# Binder variants against an alanine acetyltransferase

The target was alanine acetyltransferase from Pseudoalteromonas.

Target sequence: MEFATERLVIRPIRHRDSNQLLHLLNLPQVKAYNDYGDSLTDIDLKCMIQMDIERFYERVGGRFCLVCKQSNLIIGCIGFYREDGDIDGIYLGYELAPEHWGNGIMYEALNHLLKQKKQLPFSGTTVLARVSPENQRSLRLLVRLGFGYVSEGLYRLVL

Starting binder: VNLADFPRPRTFRELFRVKRAAILAIMREHGAMDMTDAVREEFSEVVRIFLYAGATGESPAIVAR

Predicted structure:
Amino acid sequence: MEFATERLVIRPIRHRDSNQLLHLLNLPQVKAYNDYGDSLTDIDLKCMIQMDIERFYERVGGRFCLVCKQSNLIIGCIGFYREDGDIDGIYLGYELAPEHWGNGIMYEALNHLLKQKKQLPFSGTTVLARVSPENQRSLRLLVRLGFGYVSEGLYRLVL
Amino acid sequence: VNLADFPRPRTFRELFRVKRAAILAIMREHGAMDMTDAVREEFSEVVRIFLYAGATGESPAIVAR
């Protein structure tokens, strides 16, 4: 399950990605907007990757790496997370390395990936995003992708 | 550690905290300082129970060892 865009290879995460993901997710500008509330440890990443592998098997989401074609480095990720008791909606999360912000890379990735409906690792039609109002870059990105406002901090796209 | 004392996770942050607590408890039981194959296999079983219960709308069952 691998997708290619103009600048990216998009593929499921794997255990070998642990060190690159740890570095990416602990960058100060990335941490500022995440829901972890803490710096991630090596063990945290190994647990996160193992759980995303289980999500893929159970078809309740998972995490994709964004690999830059030019550098062959992981520069971001996109995750889908089914919450307990939800049979239709799935939450979207994403991160991008700050040096790649403002160049349309996350739009390129999400626009392509979300059009792959039947190849996505989950059932249902509703994608949800929880985003801080202060995160204007993400808000503009979600609106550009066609997400609609639901309530403070919550946006929705019907696939 | 008895993970049944944790509230049922309803957000990504809550699920993250449950995962961290579960792995630390499993590592302690194995006397491990890292995610060995044995620790990972047990963690996978705990995580599957959460995902299965969540997908069916049932409360998570925590299996202590």

All structures and outcomes described here were computed predictions, not measurements.

## Candidate 1: Lys19Ser

Lys19, in the binder's first helix, lay against target Met51, near target Arg55. Modeling suggested that, upon Lys19Ser, the binder gained a great deal of affinity, and this became the baseline. Serine kept the Met51 contact, while the binder shifted to engage target Glu83 and Asp84. Relief of repulsion from Arg55 was the likely reason.

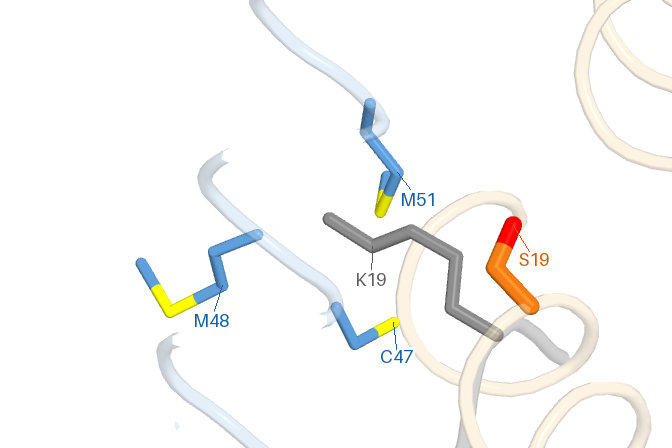
Lys19Ser beside target Cys47, Met48 and Met51, with the old side chain gray, the new one orange and target residues blue. Each close-up shows one of several predicted models, with close polar atoms joined by dashes; the text counts only contacts that most of the models share.

## Candidate 2: Ile23Met

Ile23, also in the first helix, touched target Ile43 and Cys47. Bearing Ile23Met, the binder was predicted to bind about as strongly, so the baseline stood. Methionine touched only Cys47, apparently an adequate hydrophobic substitute.

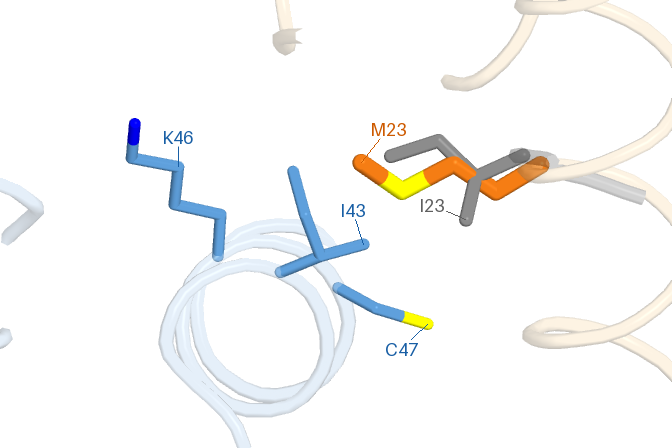
Ile23Met with target Ile43, Lys46 and Cys47.

## Candidate 3: Met35Trp

The binder's loop residue Met35 rested on target His15, Lys46 and Gln50. With Met35Trp, weaker binding was expected. Tryptophan kept those partners, but binder Asp34 lost its salt bridge to Lys46, perhaps because the bulky ring displaced the loop.

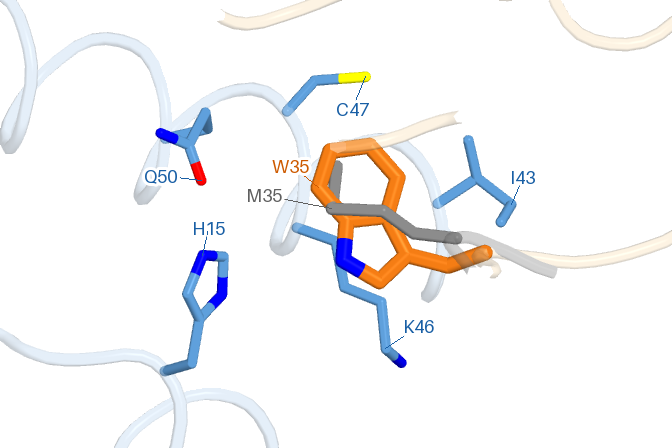
Met35Trp with target His15, Lys46 and Gln50.

## Candidate 4: Phe16His

From the first helix, binder Phe16 nestled among target Tyr36, Leu40, Asp44, Cys47, Met48 and Met51. Modeling suggested that Phe16His cost affinity. Histidine retained only Tyr36 and Met48; its smaller, polar ring probably filled this largely hydrophobic pocket poorly.

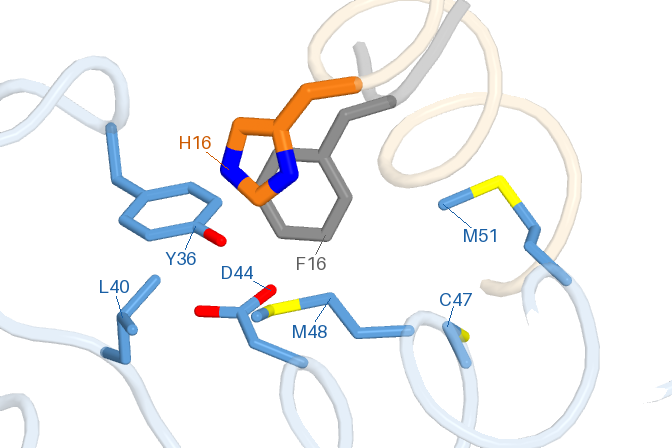
Phe16His with target Tyr36, Leu40, Met48 and Met51.

## Candidate 5: Tyr52Arg

Tyr52, in the binder's second helix, had no consistent target partner. Bearing Tyr52Arg, the binder was predicted to bind more strongly, and the replacement joined the baseline. Arginine formed a salt bridge with target Glu58, a charge pairing that plausibly explained the gain.

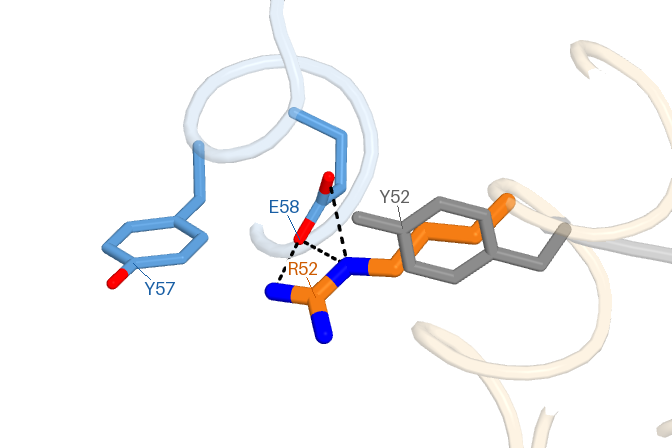
Tyr52Arg with target Tyr57 and Glu58.

## Candidate 6: Arg20Asp and Phe43Tyr

Binder Arg20, in the first helix, made a salt bridge with target Asp44; Phe43, in the second, touched target Cys47, Gln50 and Met51. With Arg20Asp and Phe43Tyr, much weaker binding was expected. Aspartate confronted Asp44 with a like charge, while tyrosine left Met51 and hydrogen-bonded to the Cys47 backbone. The charge reversal looked suspect, but neither replacement was tried alone.

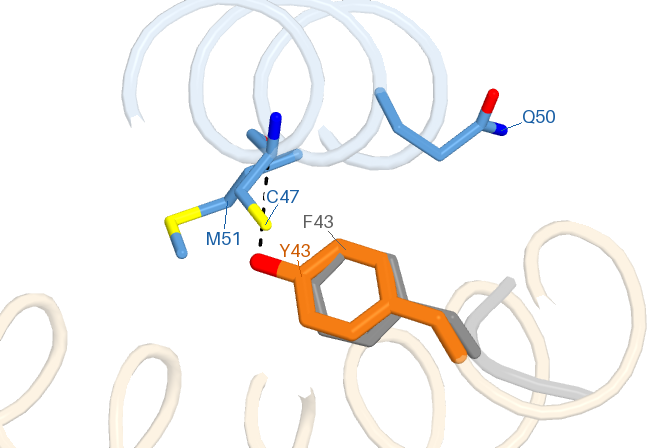
Phe43Tyr with target Cys47, Gln50 and Met51.

## Candidate 7: Arg8Tyr

Arg8, in the binder's opening loop, formed a salt bridge with target Asp84. Modeling suggested that, upon Arg8Tyr, the binder lost affinity. Tyrosine lay against Asp84 and hydrogen-bonded to it, probably an insufficient substitute for charge attraction.

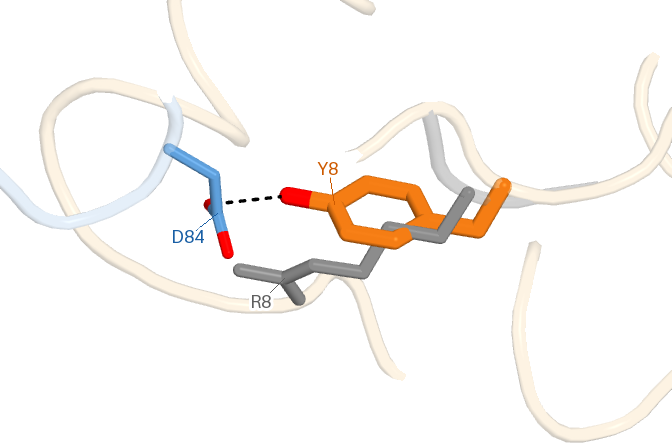
Arg8Tyr with target Asp84.

## Candidate 8: Leu51Trp

Leu51, in the binder's second helix, contacted target Glu54, Arg55 and Val60. Bearing Leu51Trp, the binder was predicted to bind far less strongly. Tryptophan lost Glu54, and the salt bridge from binder Arg10 to target Asp84 disappeared. The large ring may have unsettled the surrounding interface.

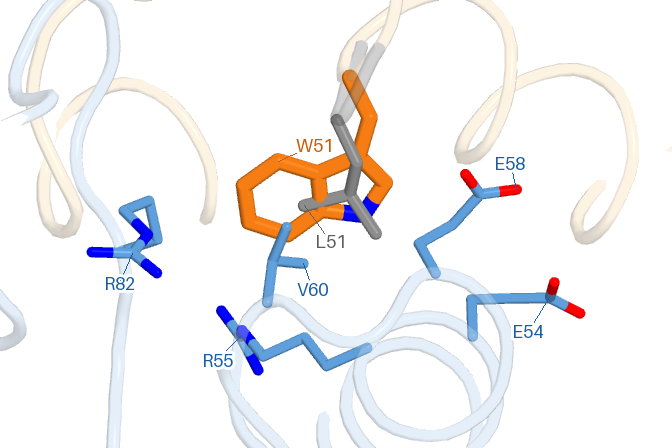
Leu51Trp with target Glu54, Arg55 and Val60.

## Candidate 9: Phe43Val and Ser44Lys

In the second helix, binder Phe43 touched target Cys47, Gln50 and Met51, and its neighbor Ser44 hydrogen-bonded to target Glu54. Phe43Val with Ser44Lys was expected to weaken binding. Valine reached only Gln50, and lysine met Glu54 without the hydrogen bond. Either loss could have mattered.

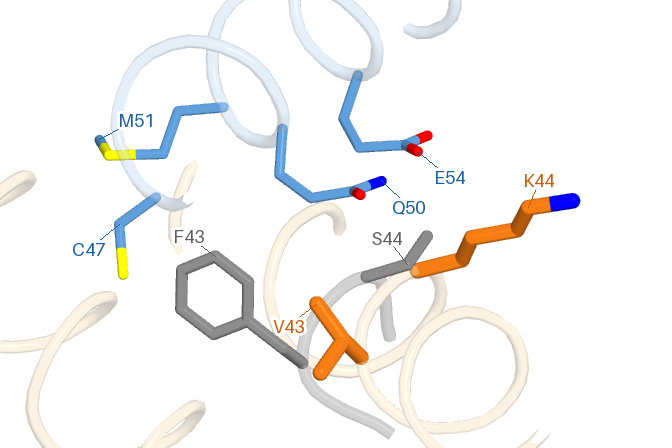
Phe43Val and Ser44Lys with target Cys47, Gln50, Met51 and Glu54.

## Candidate 10: Thr11His

The binder's loop residue Thr11 leaned on target Glu83. Modeling suggested that Thr11His lowered affinity. Histidine kept that contact and added a hydrogen bond to Glu83, so the contacts did not explain the result.

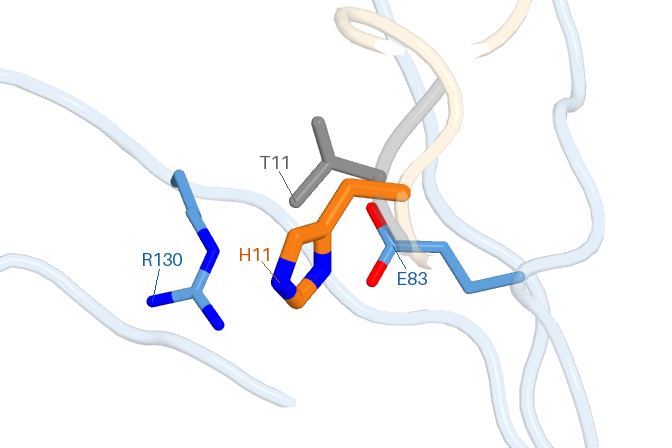
Thr11His with target Glu83 and Arg130.

## Candidate 11: Thr11His and Met35Tyr

In the baseline's loops, Thr11 touched target Glu83 and Met35 touched target Lys46. Bearing Thr11His and Met35Tyr, the binder was predicted to bind less strongly. Histidine only grazed Glu83; tyrosine added target His15 and a hydrogen bond to target Gln50. As with tryptophan here, binder Asp34 lost its salt bridge, although Thr11His alone might have accounted for the decline.

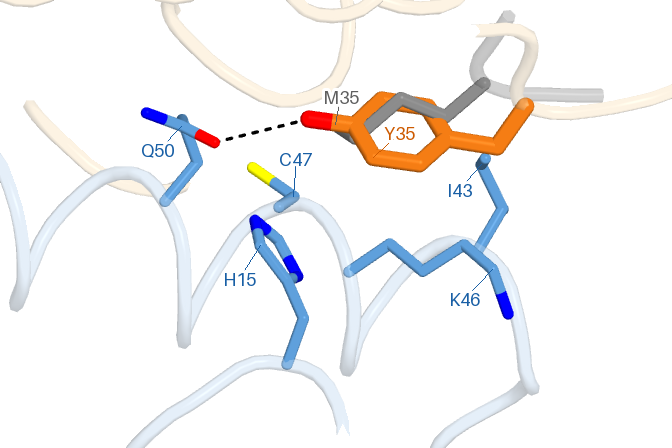
Met35Tyr with target His15, Lys46 and Gln50.

## Candidate 12: Ser19Asp and Ala53Lys

Binder Ser19 sat against target Met51, while Ala53, in the second helix, just brushed target Asp84. With Ser19Asp and Ala53Lys, far weaker binding was expected. The binder could not be placed reliably, leaving no contacts to interpret. A carboxylate beside Met51 may have been costly, but the effects could not be separated.

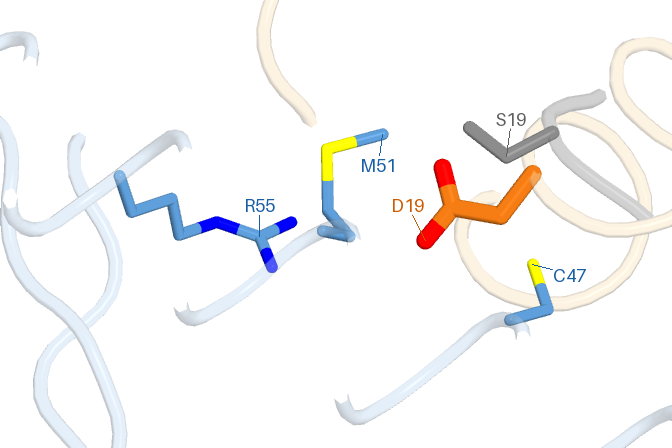
Ser19Asp with target Cys47, Met51 and Arg55.

## Candidate 13: Phe12Met

Phe12, in the binder's first helix, contacted target Tyr81, Glu83 and Tyr91. Modeling suggested that, upon Phe12Met, the binder roughly retained its affinity, and the baseline was kept. Methionine touched target Asp35 and Tyr81 and preserved the backbone hydrogen bond to Glu83, suggesting that an aromatic ring was dispensable.

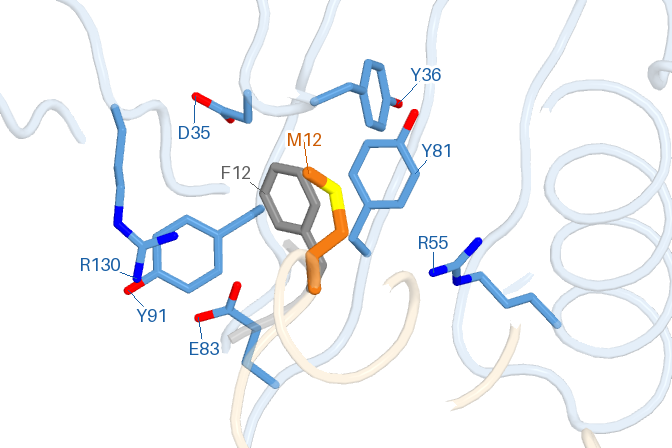
Phe12Met with target Asp35, Tyr81, Glu83 and Tyr91.

## Candidate 14: Leu15Val

Leu15, in the binder's first helix, pressed against target Met51. Bearing Leu15Val, the binder was predicted to bind much less strongly. Valine scarcely reached target Met51 and Arg55, and binder Phe12 and Phe16 lost contacts too. The shorter, beta-branched side chain probably loosened this hydrophobic cluster.

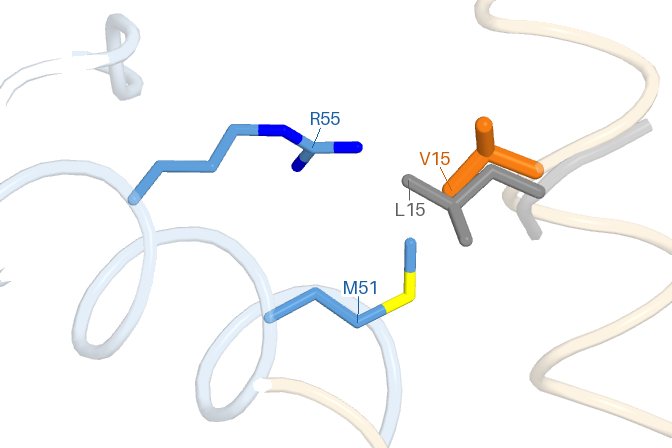
Leu15Val with target Met51 and Arg55.

## Candidate 15: Arg13Pro and Ile23Lys

Along the binder's first helix, Arg13 touched target Asp35 and Ile23 touched target Cys47. Arg13Pro with Ile23Lys was expected to weaken binding greatly. No trustworthy arrangement of the complex emerged. Proline might have distorted the helix, or lysine might have brought charge into a hydrophobic contact.

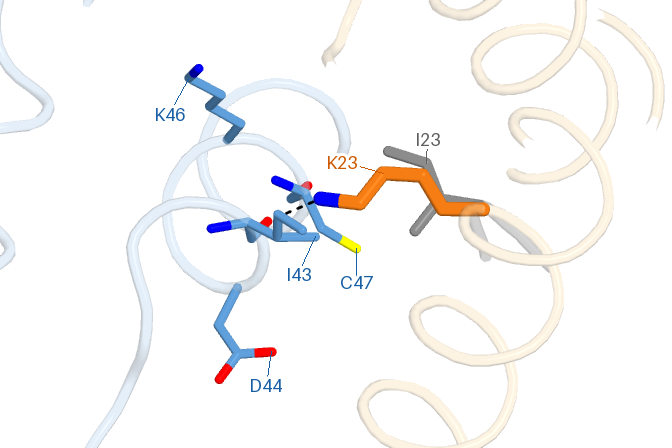
Ile23Lys with target Ile43, Asp44, Lys46 and Cys47.

## Candidate 16: Gly54Met and Ile62Glu

Binder Gly54, in the second helix, shared a backbone hydrogen bond with target Gly85; Ile62, in the third, had no lasting target contact. Modeling suggested that, upon Gly54Met and Ile62Glu, the binder gained affinity, and both entered the baseline. Methionine traded the hydrogen bond for packing against target Glu83, while glutamate found no regular partner. The packing may have helped, but neither replacement was isolated.

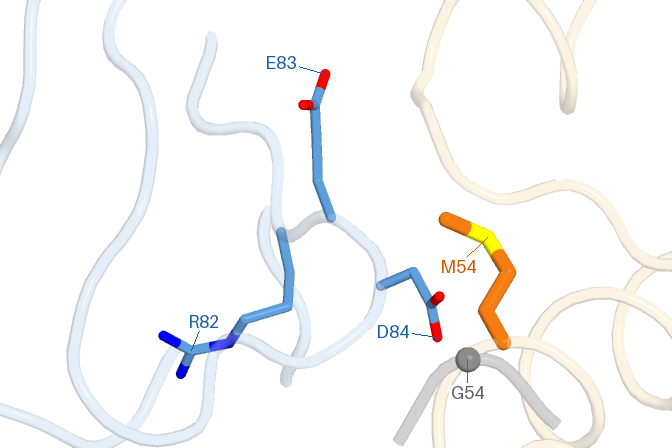
Gly54Met with target Arg82, Glu83 and Asp84.

## Candidate 17: Arg10Glu

The binder's loop residue Arg10 held target Asp84 through packing, a salt bridge and a backbone hydrogen bond. Bearing Arg10Glu, the binder was predicted to bind with essentially unchanged strength, so the baseline stood. Glutamate faced a like charge but kept the packing and backbone bond, which perhaps mattered more here.

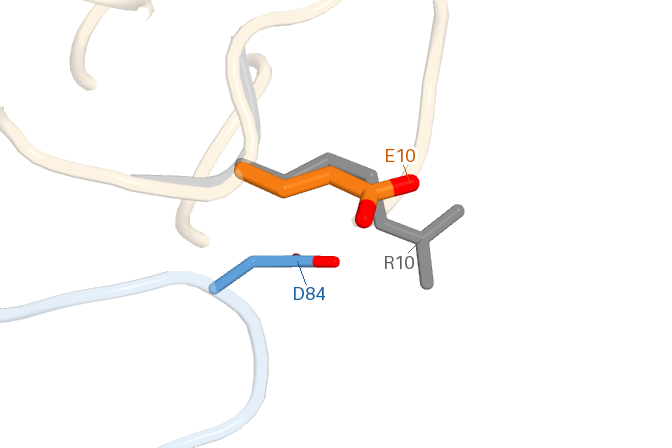
Arg10Glu with target Asp84.

## The final design and what the predictions favored

Candidate 16 was the best overall, carrying Lys19Ser, Tyr52Arg, Gly54Met and Ile62Glu. It was predicted to bind far more strongly than the start, with a confidently modeled interface.

Final binder: VNLADFPRPRTFRELFRVSRAAILAIMREHGAMDMTDAVREEFSEVVRIFLRAMATGESPAEVAR

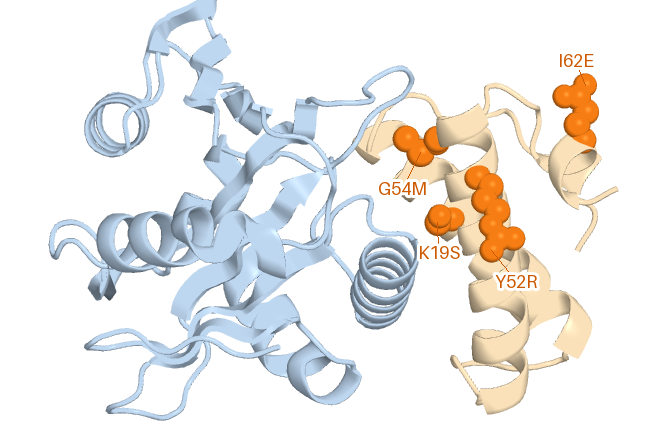
The final complex, with the target pale blue, the binder pale orange and side chains that differ from the start as orange spheres.

The predictions favored a hydrophobic center against target Cys47, Met48 and Met51, with leucine at binder position 15 and phenylalanine at 16. Phenylalanine probably suited position 43, though it was changed only in pairs. Methionine was tolerated at 12 and 23, and small, neutral serine was preferred to lysine at 19, near target Arg55.

Around that center, they favored binder arginines facing target carboxylates: Arg8 with Asp84, Arg52 with Glu58 and, less certainly, Arg20 with Asp44. Charge mattered little at binder position 10, and Met54 and Glu62 were supported only together. The changes to avoid, on these predictions, were a shorter side chain at 15, histidine at 11 or 16, and tryptophan at 35 or 51.